Engineer: The target is a Holliday junction resolvase from Mycobacteriales.

Target sequence: MRSVFVPGVPAPQGSKSFKGRRGGKAILIESSKAVGPWRERVALAAHSNAPGLSDGPVGIDLTFILPRPKSTPKRKPTPPATKRPDIDKLARAILDALTGVWFTDDSTVIDLRATKRIAEPDETTGVLITIKERTND

Starting nanobody sequence: EVQLVESGGGLVQPGGSLRLSCAASGFIFIIYVMSWVRQAPGKGLEWIGRIKVMGSTDYNPSLQSLVTISRDNSKNTLYLQMNSLRAEDTATYYCARNGQGRSGELDYWGQGTTVTVSS

Structure prediction before any mutation:
Amino acid sequence: MRSVFVPGVPAPQGSKSFKGRRGGKAILIESSKAVGPWRERVALAAHSNAPGLSDGPVGIDLTFILPRPKSTPKRKPTPPATKRPDIDKLARAILDALTGVWFTDDSTVIDLRATKRIAEPDETTGVLITIKERTND
Amino acid sequence: EVQLVESGGGLVQPGGSLRLSCAASGFIFIIYVMSWVRQAPGKGLEWIGRIKVMGSTDYNPSLQSLVTISRDNSKNTLYLQMNSLRAEDTATYYCARNGQGRSGELDYWGQGTTVTVSS
């Protein structure tokens, strides 16, 4: 069982968010372009802080801590994370980053639990990743 | 900008040995699986093998006895050792980076270095 917290702004895998037809593509592309650097950050943290390659079945637990929206001042209660990025695309990016680093093939991930929430005012954004080897269970 | 630069190619006699190098820059080398690929004149691409993040290797079974892939993470350098070379090993040899994730596609390639095996 290994855990790592990776600070940063979690980015979704493989999405183009189509928000508008005119003049909006640069903003949408920026969201998509963030995933490469994020996946590298995740892979490096996993490899450096908790090295080890699992060949058997594994369980993965993910807690995404997302930035507060500009519309949510520090004094207001933290809202639920009900807007993009989608949690399945956030999880996809982590699984891709960990492939070849913590497990050989993500087909061996037989349990996946993911939650996402907005950061509290003083909380570092990022992802907490836990891997559990599922032998003899 | 991702860059991969191969070196060490040239003319070698049959039965000889050669070590190719690939200098990597512009990315975090240690977290990537790296591959070697070759292309003989007039032929398609042939995958030679790869070295994974933790240092283990996978080889094309038909080339396994000929080649050894290694990496030096402190120098951001990938190596291909070739032994007992024959004329059919004449090719351009490419260093390539495996993309992250399930597909493992080779997303960046070097310009290649040419090896000629001839008496």
């Amino acid at each position: 069982m290994r855990s790592v917290f990776v600070p940063g702004v979690p980015a979704p895998q493989g999405s183009k968010s189509f928000k508008g037809r005119r003049g909006g593509k640069a903003i949408l592309i920026e969201s998509s372009k963030a995933v490469g650097p994020w996946r590298e950050r995740v892979a490096l943290a996993a490899h450096s802080n908790a090295p080890g390659l699992s060949d058997g079945p594994v369980g993965i637990d993910l807690t995404f801590i997302l930035p507060r929206p500009k519309s949510t001042p520090k004094r207001k209660p933290t809202p639920p994370a009900t807007k993009r990025p989608d949690i399945d695309k956030l999880a996809r990016a982590i699984l891709d980053a960990l492939t070849g680093v913590w497990f050989t093939d993500d087909s061996t991930v037989i349990d996946l639990r993911a939650t996402k929430r907005i950061a509290e005012p003083d909380e570092t954004t990022g992802v907490l990743i836990t891997i559990k080897e599922r032998t003899n269970d | 900008e991702v860059q991969l630069v191969e070196s060490g190619g040239g003319l070698v006699q049959p039965g000889g040995s050669l070590r190719l190098s690939c200098a990597a820059s512009g990315f975090i080398f240690i977290i990537y699986v790296m591959s070697w690929v070759r292309q003989a004149p007039g032929k398609g691409l042939e995958w030679i093998g790869r070295i994974k993040v933790m240092g283990s290797t996978d080889y094309n079974p038909s080339l396994q006895s000929l080649v050894t892939i290694s990496r030096d993470n402190s120098k951001n350098t990938l190596y291909l050792q070739m032994n007992s070379l024959r004329a059919e090993d004449t090719a351009t040899y490419y260093c390539a980076r495996n993309g992250q994730g399930r597909s493992g596609e080779l997303d960046y390639w070097g310009q290649g270095t040419t090896v000629t095996v001839s008496s």

Analyst: The structures and binding effects discussed here may be plausible, but all are computed rather than measured.

Engineer: Numbering each chain sequentially, binder Ile28 in the CDR1 loop rests against the target's Leu44. Is Ile28His harmful or helpful?

Analyst: Harmful, the prediction suggests, and no reliable bound arrangement emerges. A polar histidine ring may be a poor neighbour for that helical leucine.

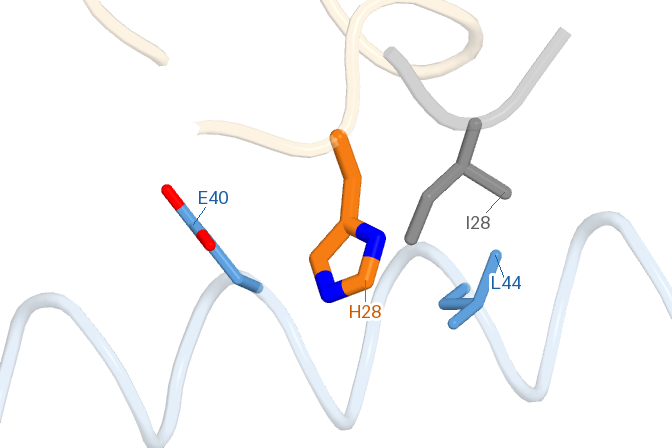
Ile28His is shown near target Glu40 and Leu44, with the old side chain gray, the new one orange and target residues blue. Here and below, any dashes link polar atoms that lie close in one sampled model; the text follows the consensus of the predictions, so the two can differ.

Engineer: Binder Ile31, also in CDR1, lies against Glu40, Ala43 and Leu44 on that target helix. What is your verdict on Ile31Lys: a help, a hindrance or neither?

Analyst: A large hindrance to predicted binding, leaving the binder's placement uncertain. Lysine could in principle pair with the glutamate, but it probably brings charge into a mostly nonpolar patch.

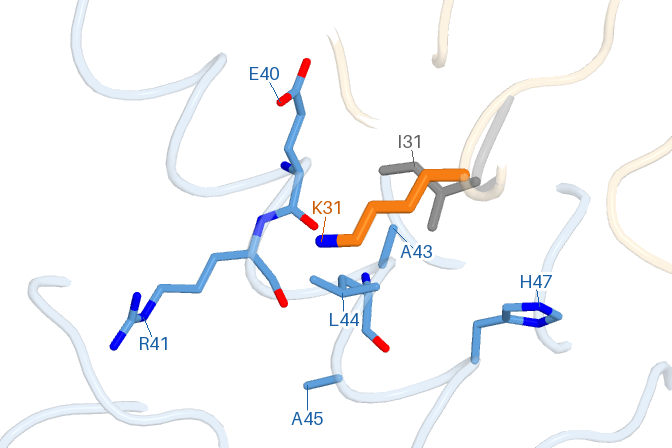
Ile31Lys is overlaid on the earlier pose, beside target Glu40, Ala43, Leu44 and His47.

Engineer: In CDR3, the backbone of binder Gly101 hydrogen-bonds to the backbone of target Asp96. Would Gly101Asn be expected to raise or lower binding?

Analyst: Lower it sharply, most likely. The model finds no convincing fit. Backbones must come close to bond, and adding a side chain may obstruct that approach.

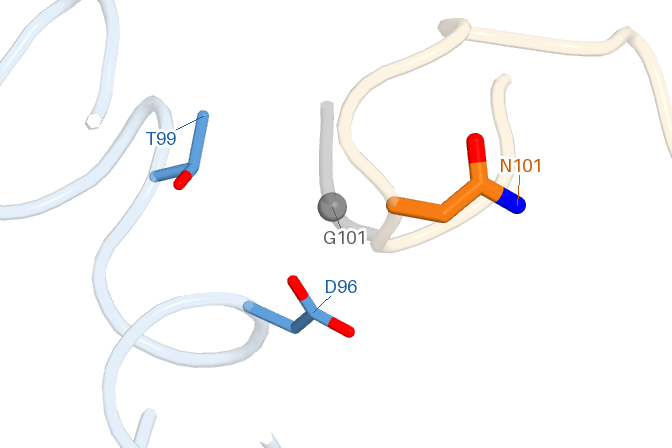
Gly101Asn is placed on the earlier pose, near target Asp96 and Thr99.

Engineer: Ile31Met changes the binder isoleucine that meets target Glu40, Ala43 and Leu44. Would this variant outcompete the running best, still the starting design?

Analyst: No, it is predicted to lose badly, with no trustworthy contacts to inspect. Methionine is nonpolar too, so hydrophobicity alone seems insufficient. Like lysine, it is long and flexible where a compact, branched shape may fit better.

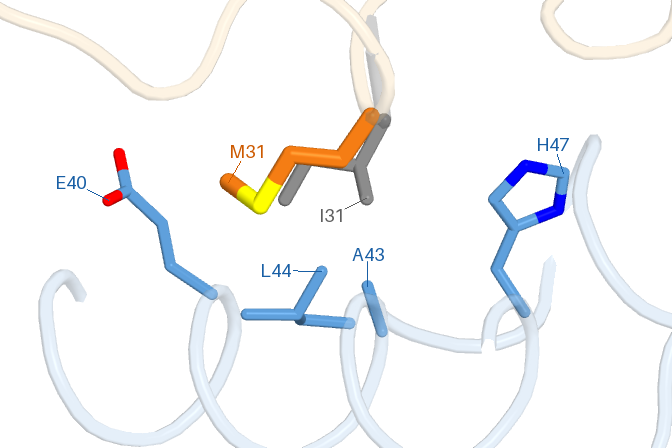
Ile31Met is superimposed on the earlier pose, with target Glu40, Ala43, Leu44 and His47.

Engineer: Binder Gln100 in CDR3 leans on the target's helical Arg39 and hydrogen-bonds to it. Is Gln100Phe harmful or helpful?

Analyst: Very harmful, by the prediction, and the complex is poorly defined. Phenylalanine adds bulk and lacks the amide that lets glutamine bond to arginine, either of which could matter.

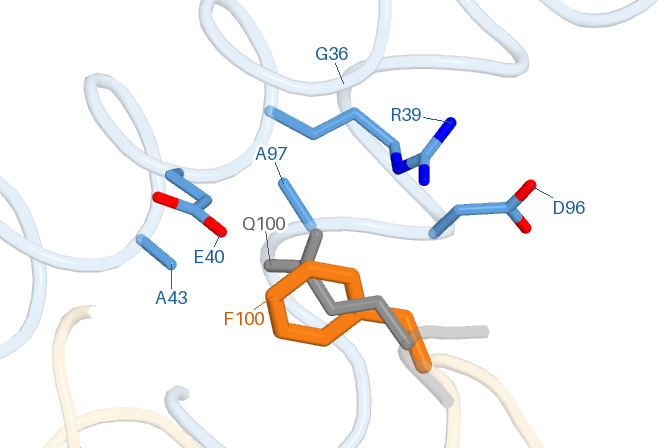
Gln100Phe is laid onto the earlier pose, near target Arg39, Glu40 and Asp96.

Engineer: Ile28Ala shortens the CDR1 side chain touching target Leu44. Is that a help, a hindrance or neither?

Analyst: A predicted help, and this variant becomes the running best. Ala28 sits against target Glu40 and hydrogen-bonds to it through its own backbone. Binder Ile31 now reaches target His47, binder Met54 meets target Leu53, and binder Gln100 adds a bond to the backbone of target Arg39.

Binder Arg102 also escapes the like charge of target Arg92. In exchange, binder Tyr32 loses its hydrogen bond to target Glu40, and binder Val53 leaves target His47. The smaller residue may let the loops settle more comfortably around the helix.

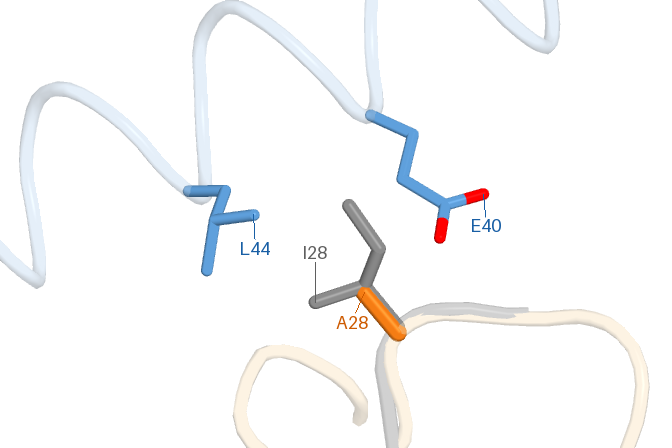
Ile28Ala is shown with the old binder laid onto the new pose, beside target Glu40 and Leu44.

Engineer: With Ala28 carried forward, binder Gly101 still bonds to the backbone of target Asp96. Would Gly101Arg raise or lower binding?

Analyst: Lower it greatly, the model suggests, and no dependable pose results. Arginine might seem a natural partner for aspartate, but the existing bond joins backbones, and charge probably cannot make up for crowding it.

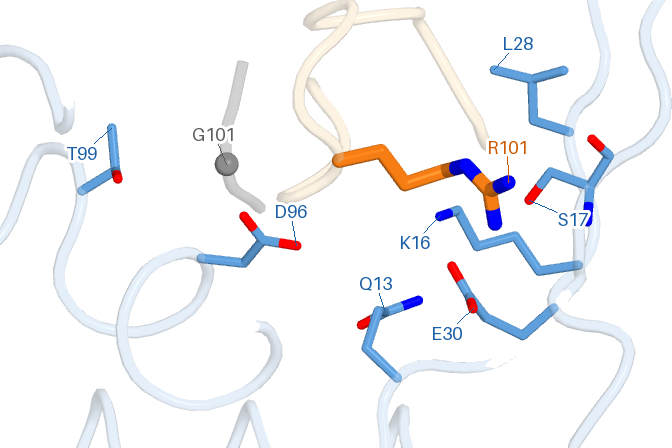
Gly101Arg is overlaid on the earlier pose, among target Lys16, Glu30, Asp96 and Thr99.

Engineer: Binder Met54 in CDR2 touches Leu53 in a target loop. Would the Met54Leu variant outcompete the running best?

Analyst: No, it would be expected to lose. Leucine still touches target Leu53, so the contacts do not explain the decline.

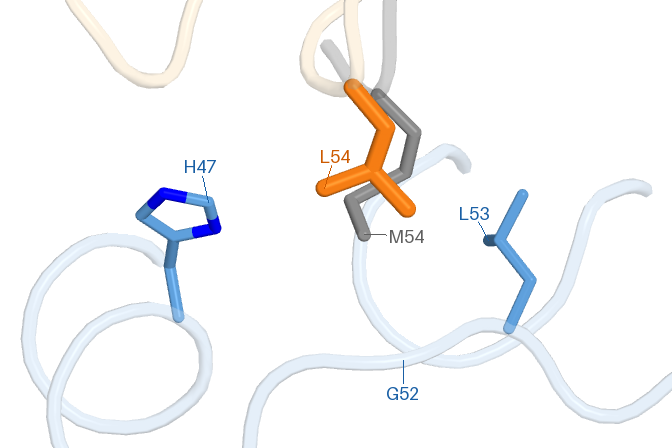
Met54Leu is shown beside target His47, Gly52 and Leu53.

Engineer: Binder Gln100 now bonds to the backbone of target Arg39 as well as keeping its earlier contacts there. With Ala28 present, is Gln100Phe harmful or helpful?

Analyst: Again very harmful in the prediction, with no credible docking arrangement. The same result in both backgrounds strengthens the inference that this site needs a hydrogen-bonding partner.

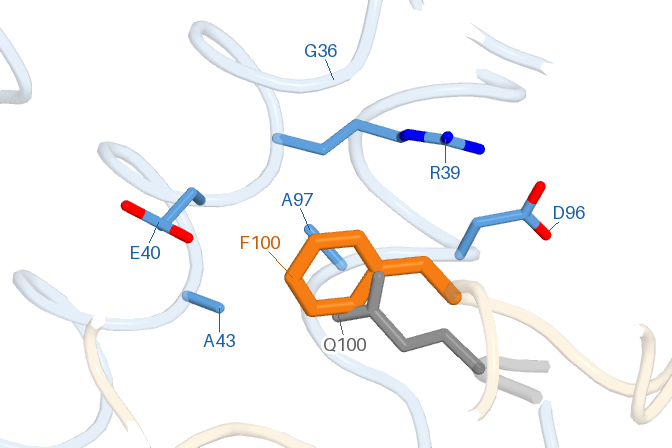
Gln100Phe appears with target Arg39, Glu40, Ala43 and Asp96.

Engineer: Binder Tyr32 in CDR1 rests on target Glu40. Could you give me your verdict on Tyr32Arg?

Analyst: A hindrance to modelled binding. Arginine forms a salt bridge with Glu40, but the binder shifts and its Gln100 loses the bond to the backbone of target Arg39. An attractive charge pair may cost more elsewhere than it gains locally.

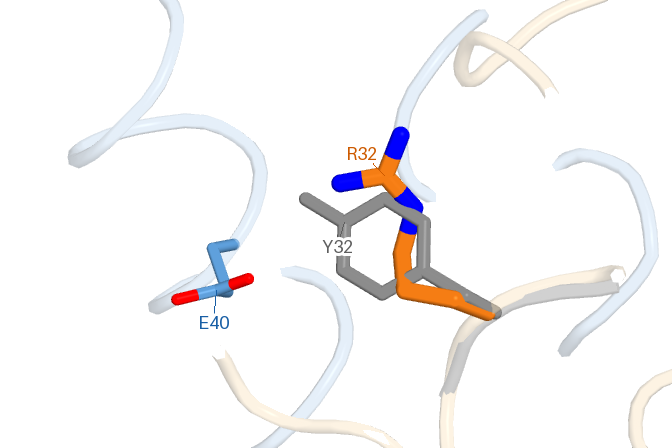
Tyr32Arg is drawn next to target Glu40.

Engineer: Gly101Ser puts a small side chain where the binder's backbone bonds to target Asp96. Relative to the running best, would that raise or lower binding?

Analyst: Lower it a great deal, going by the prediction, and the binding geometry is unresolved. Since even serine fares poorly, the loop may depend on backbone angles that glycine adopts most easily, as well as on its size.

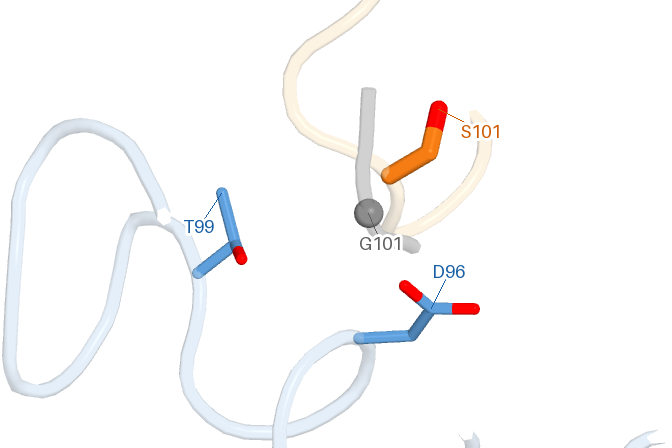
Gly101Ser is superimposed on the earlier pose, near target Asp96 and Thr99.

Engineer: Binder Ile31 currently contacts target Ala43, Leu44 and His47. Would the Ile31Val variant outcompete the running best?

Analyst: Yes, it is predicted to, so Val31 joins Ala28 in the running best. Valine keeps those contacts, and binder Tyr32 regains its hydrogen bond to target Glu40. Unlike lysine or methionine, valine preserves the branch next to the backbone, and being a carbon smaller than isoleucine may ease the fit for its neighbour.

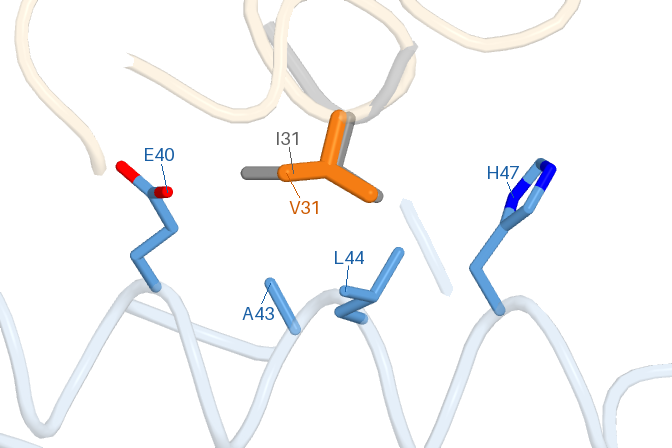
Ile31Val is shown with target Glu40, Ala43, Leu44 and His47.

Engineer: In that design, binder Gly101 retains its backbone bond to target Asp96. Is Gly101Met harmful or helpful?

Analyst: Harmful, as modelled. Methionine reaches Lys16 on a target strand, but the Asp96 bond disappears, as do binder Gln100's hydrogen bonds to target Arg39. The penalty is milder than for the other replacements here, though the background differs. Every side chain tried seems to disturb this stretch of CDR3.

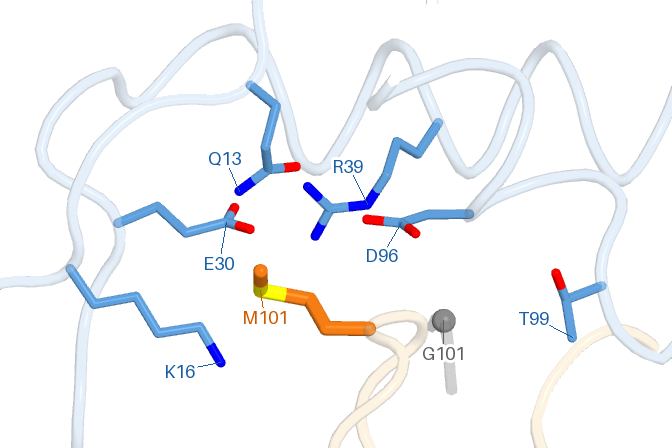
Gly101Met is drawn among target Lys16, Arg39, Asp96 and Thr99.

Engineer: Binder Met54 now lies against target His47, Gly52 and Leu53. Is Met54Tyr a help, a hindrance or neither?

Analyst: A large help to predicted binding, and Tyr54 enters the running best. It keeps those contacts, extends to target Pro51 and Val101, and hydrogen-bonds to the backbones of target Gly52 and Val101. Tyrosine probably suits these loops because its broad ring covers nonpolar surface while its hydroxyl can engage exposed backbone, a combination methionine and leucine lack.

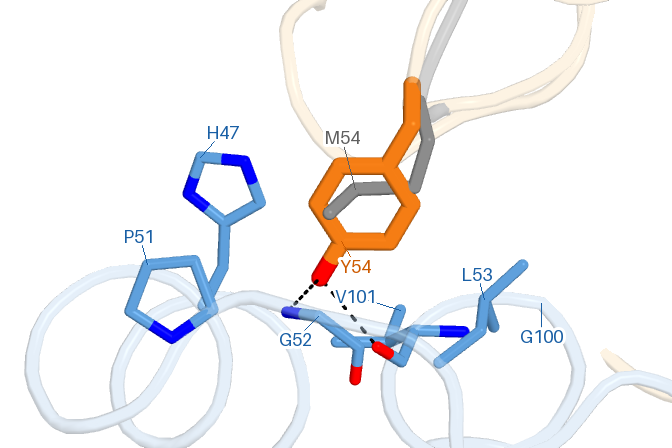
Met54Tyr appears with target His47, Pro51, Gly52, Leu53 and Val101.

Engineer: Tyr54Ser keeps a hydroxyl but removes the binder ring lying against target His47 and those loops. Would it raise or lower binding?

Analyst: Lower it, the computation suggests, so Tyr54 stays. Serine only grazes target Leu53, and the hydrogen bonds are gone. A hydroxyl seems of little use here without the ring's reach and surface.

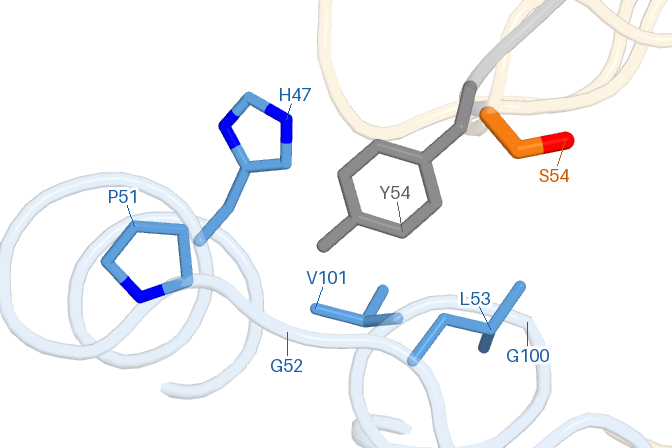
Tyr54Ser is shown beside target His47, Pro51, Gly52, Leu53 and Val101.

Engineer: Binder Glu105 in CDR3 just brushes the target strand residues Lys16 and Leu28. Would the Glu105Lys variant outcompete the running best?

Analyst: Plausibly not; they look evenly matched in the prediction, and Glu105 stays. Lysine makes no lasting contact with the target. Tolerating a charge reversal suggests that this position contributes little.

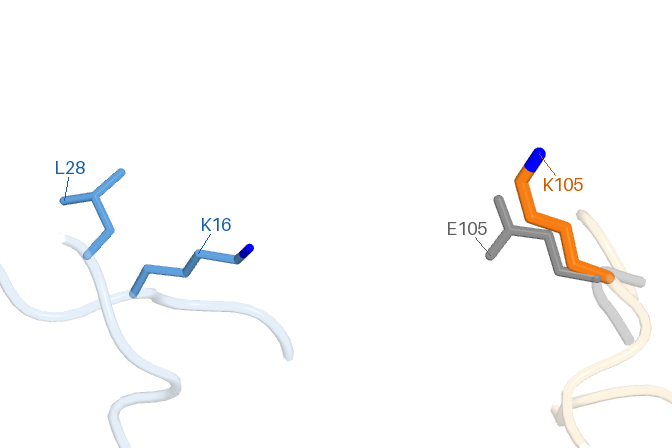
Glu105Lys is drawn near target Lys16 and Leu28.

Engineer: Binder Arg97, at the base of CDR3, makes only glancing contact with target Glu40. Is Arg97Asn harmful or helpful?

Analyst: Very harmful to computed binding. Asparagine has no stable target contact, and the binder moves. Its Arg102 gains packing against target Asp106, but its Gln100 loses the hydrogen bonds to target Arg39. Arg97 may support the loop's shape, so sparse contact does not necessarily make a residue dispensable.

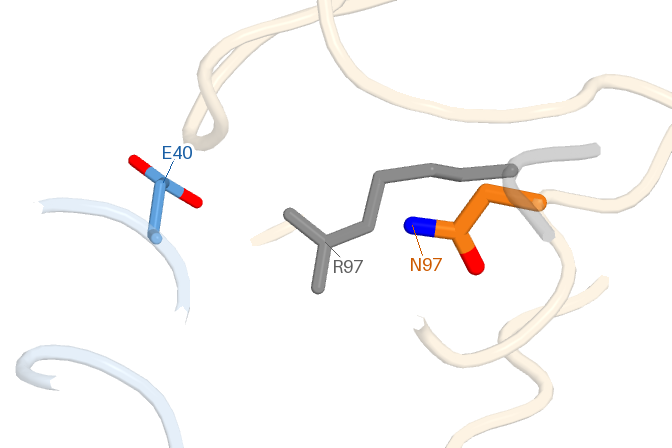
Arg97Asn is shown near target Glu40.

Engineer: Which design comes out best overall?

Analyst: The one carrying Ile28Ala+Ile31Val+Met54Tyr. It is predicted to bind far better than the start, with a confidently modelled interface.

Its sequence: EVQLVESGGGLVQPGGSLRLSCAASGFAFIVYVMSWVRQAPGKGLEWIGRIKVYGSTDYNPSLQSLVTISRDNSKNTLYLQMNSLRAEDTATYYCARNGQGRSGELDYWGQGTTVTVSS

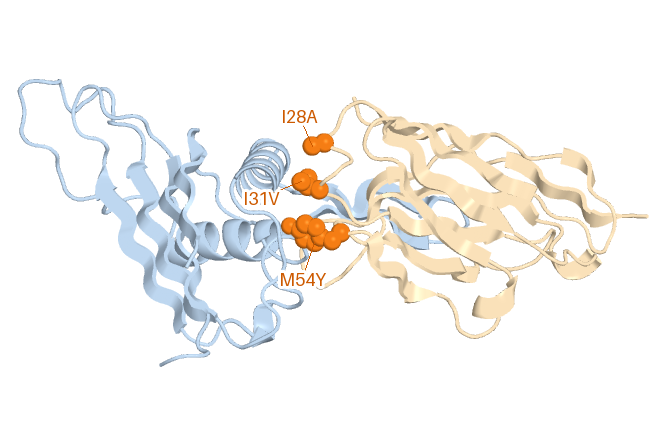
The whole final complex shows the target in pale blue and the binder in pale orange, with the Ile28Ala+Ile31Val+Met54Tyr side chains as orange spheres.

Engineer: What does this target want from a binder?

Analyst: Along the target helix bearing Glu40, Ala43, Leu44 and His47, the predictions favor compact nonpolar residues in CDR1: alanine at 28 and valine at 31, with Tyr32 hydrogen-bonding to the glutamate. At binder position 54 they favor tyrosine, which both packs against the target loops around Gly52 and Val101 and bonds to their backbones.

In CDR3, they favor keeping Gln100 for target Arg39, Gly101 for the backbone of target Asp96, and Arg97 as a likely support. Binder Arg102 forms salt bridges with target Asp105 and Asp106 in the final model, though no variant tests its importance.

The predictions argue against histidine at binder position 28, long flexible side chains at 31, arginine at 32, leucine or serine at 54, asparagine at 97, phenylalanine at 100, and every replacement tried for Gly101.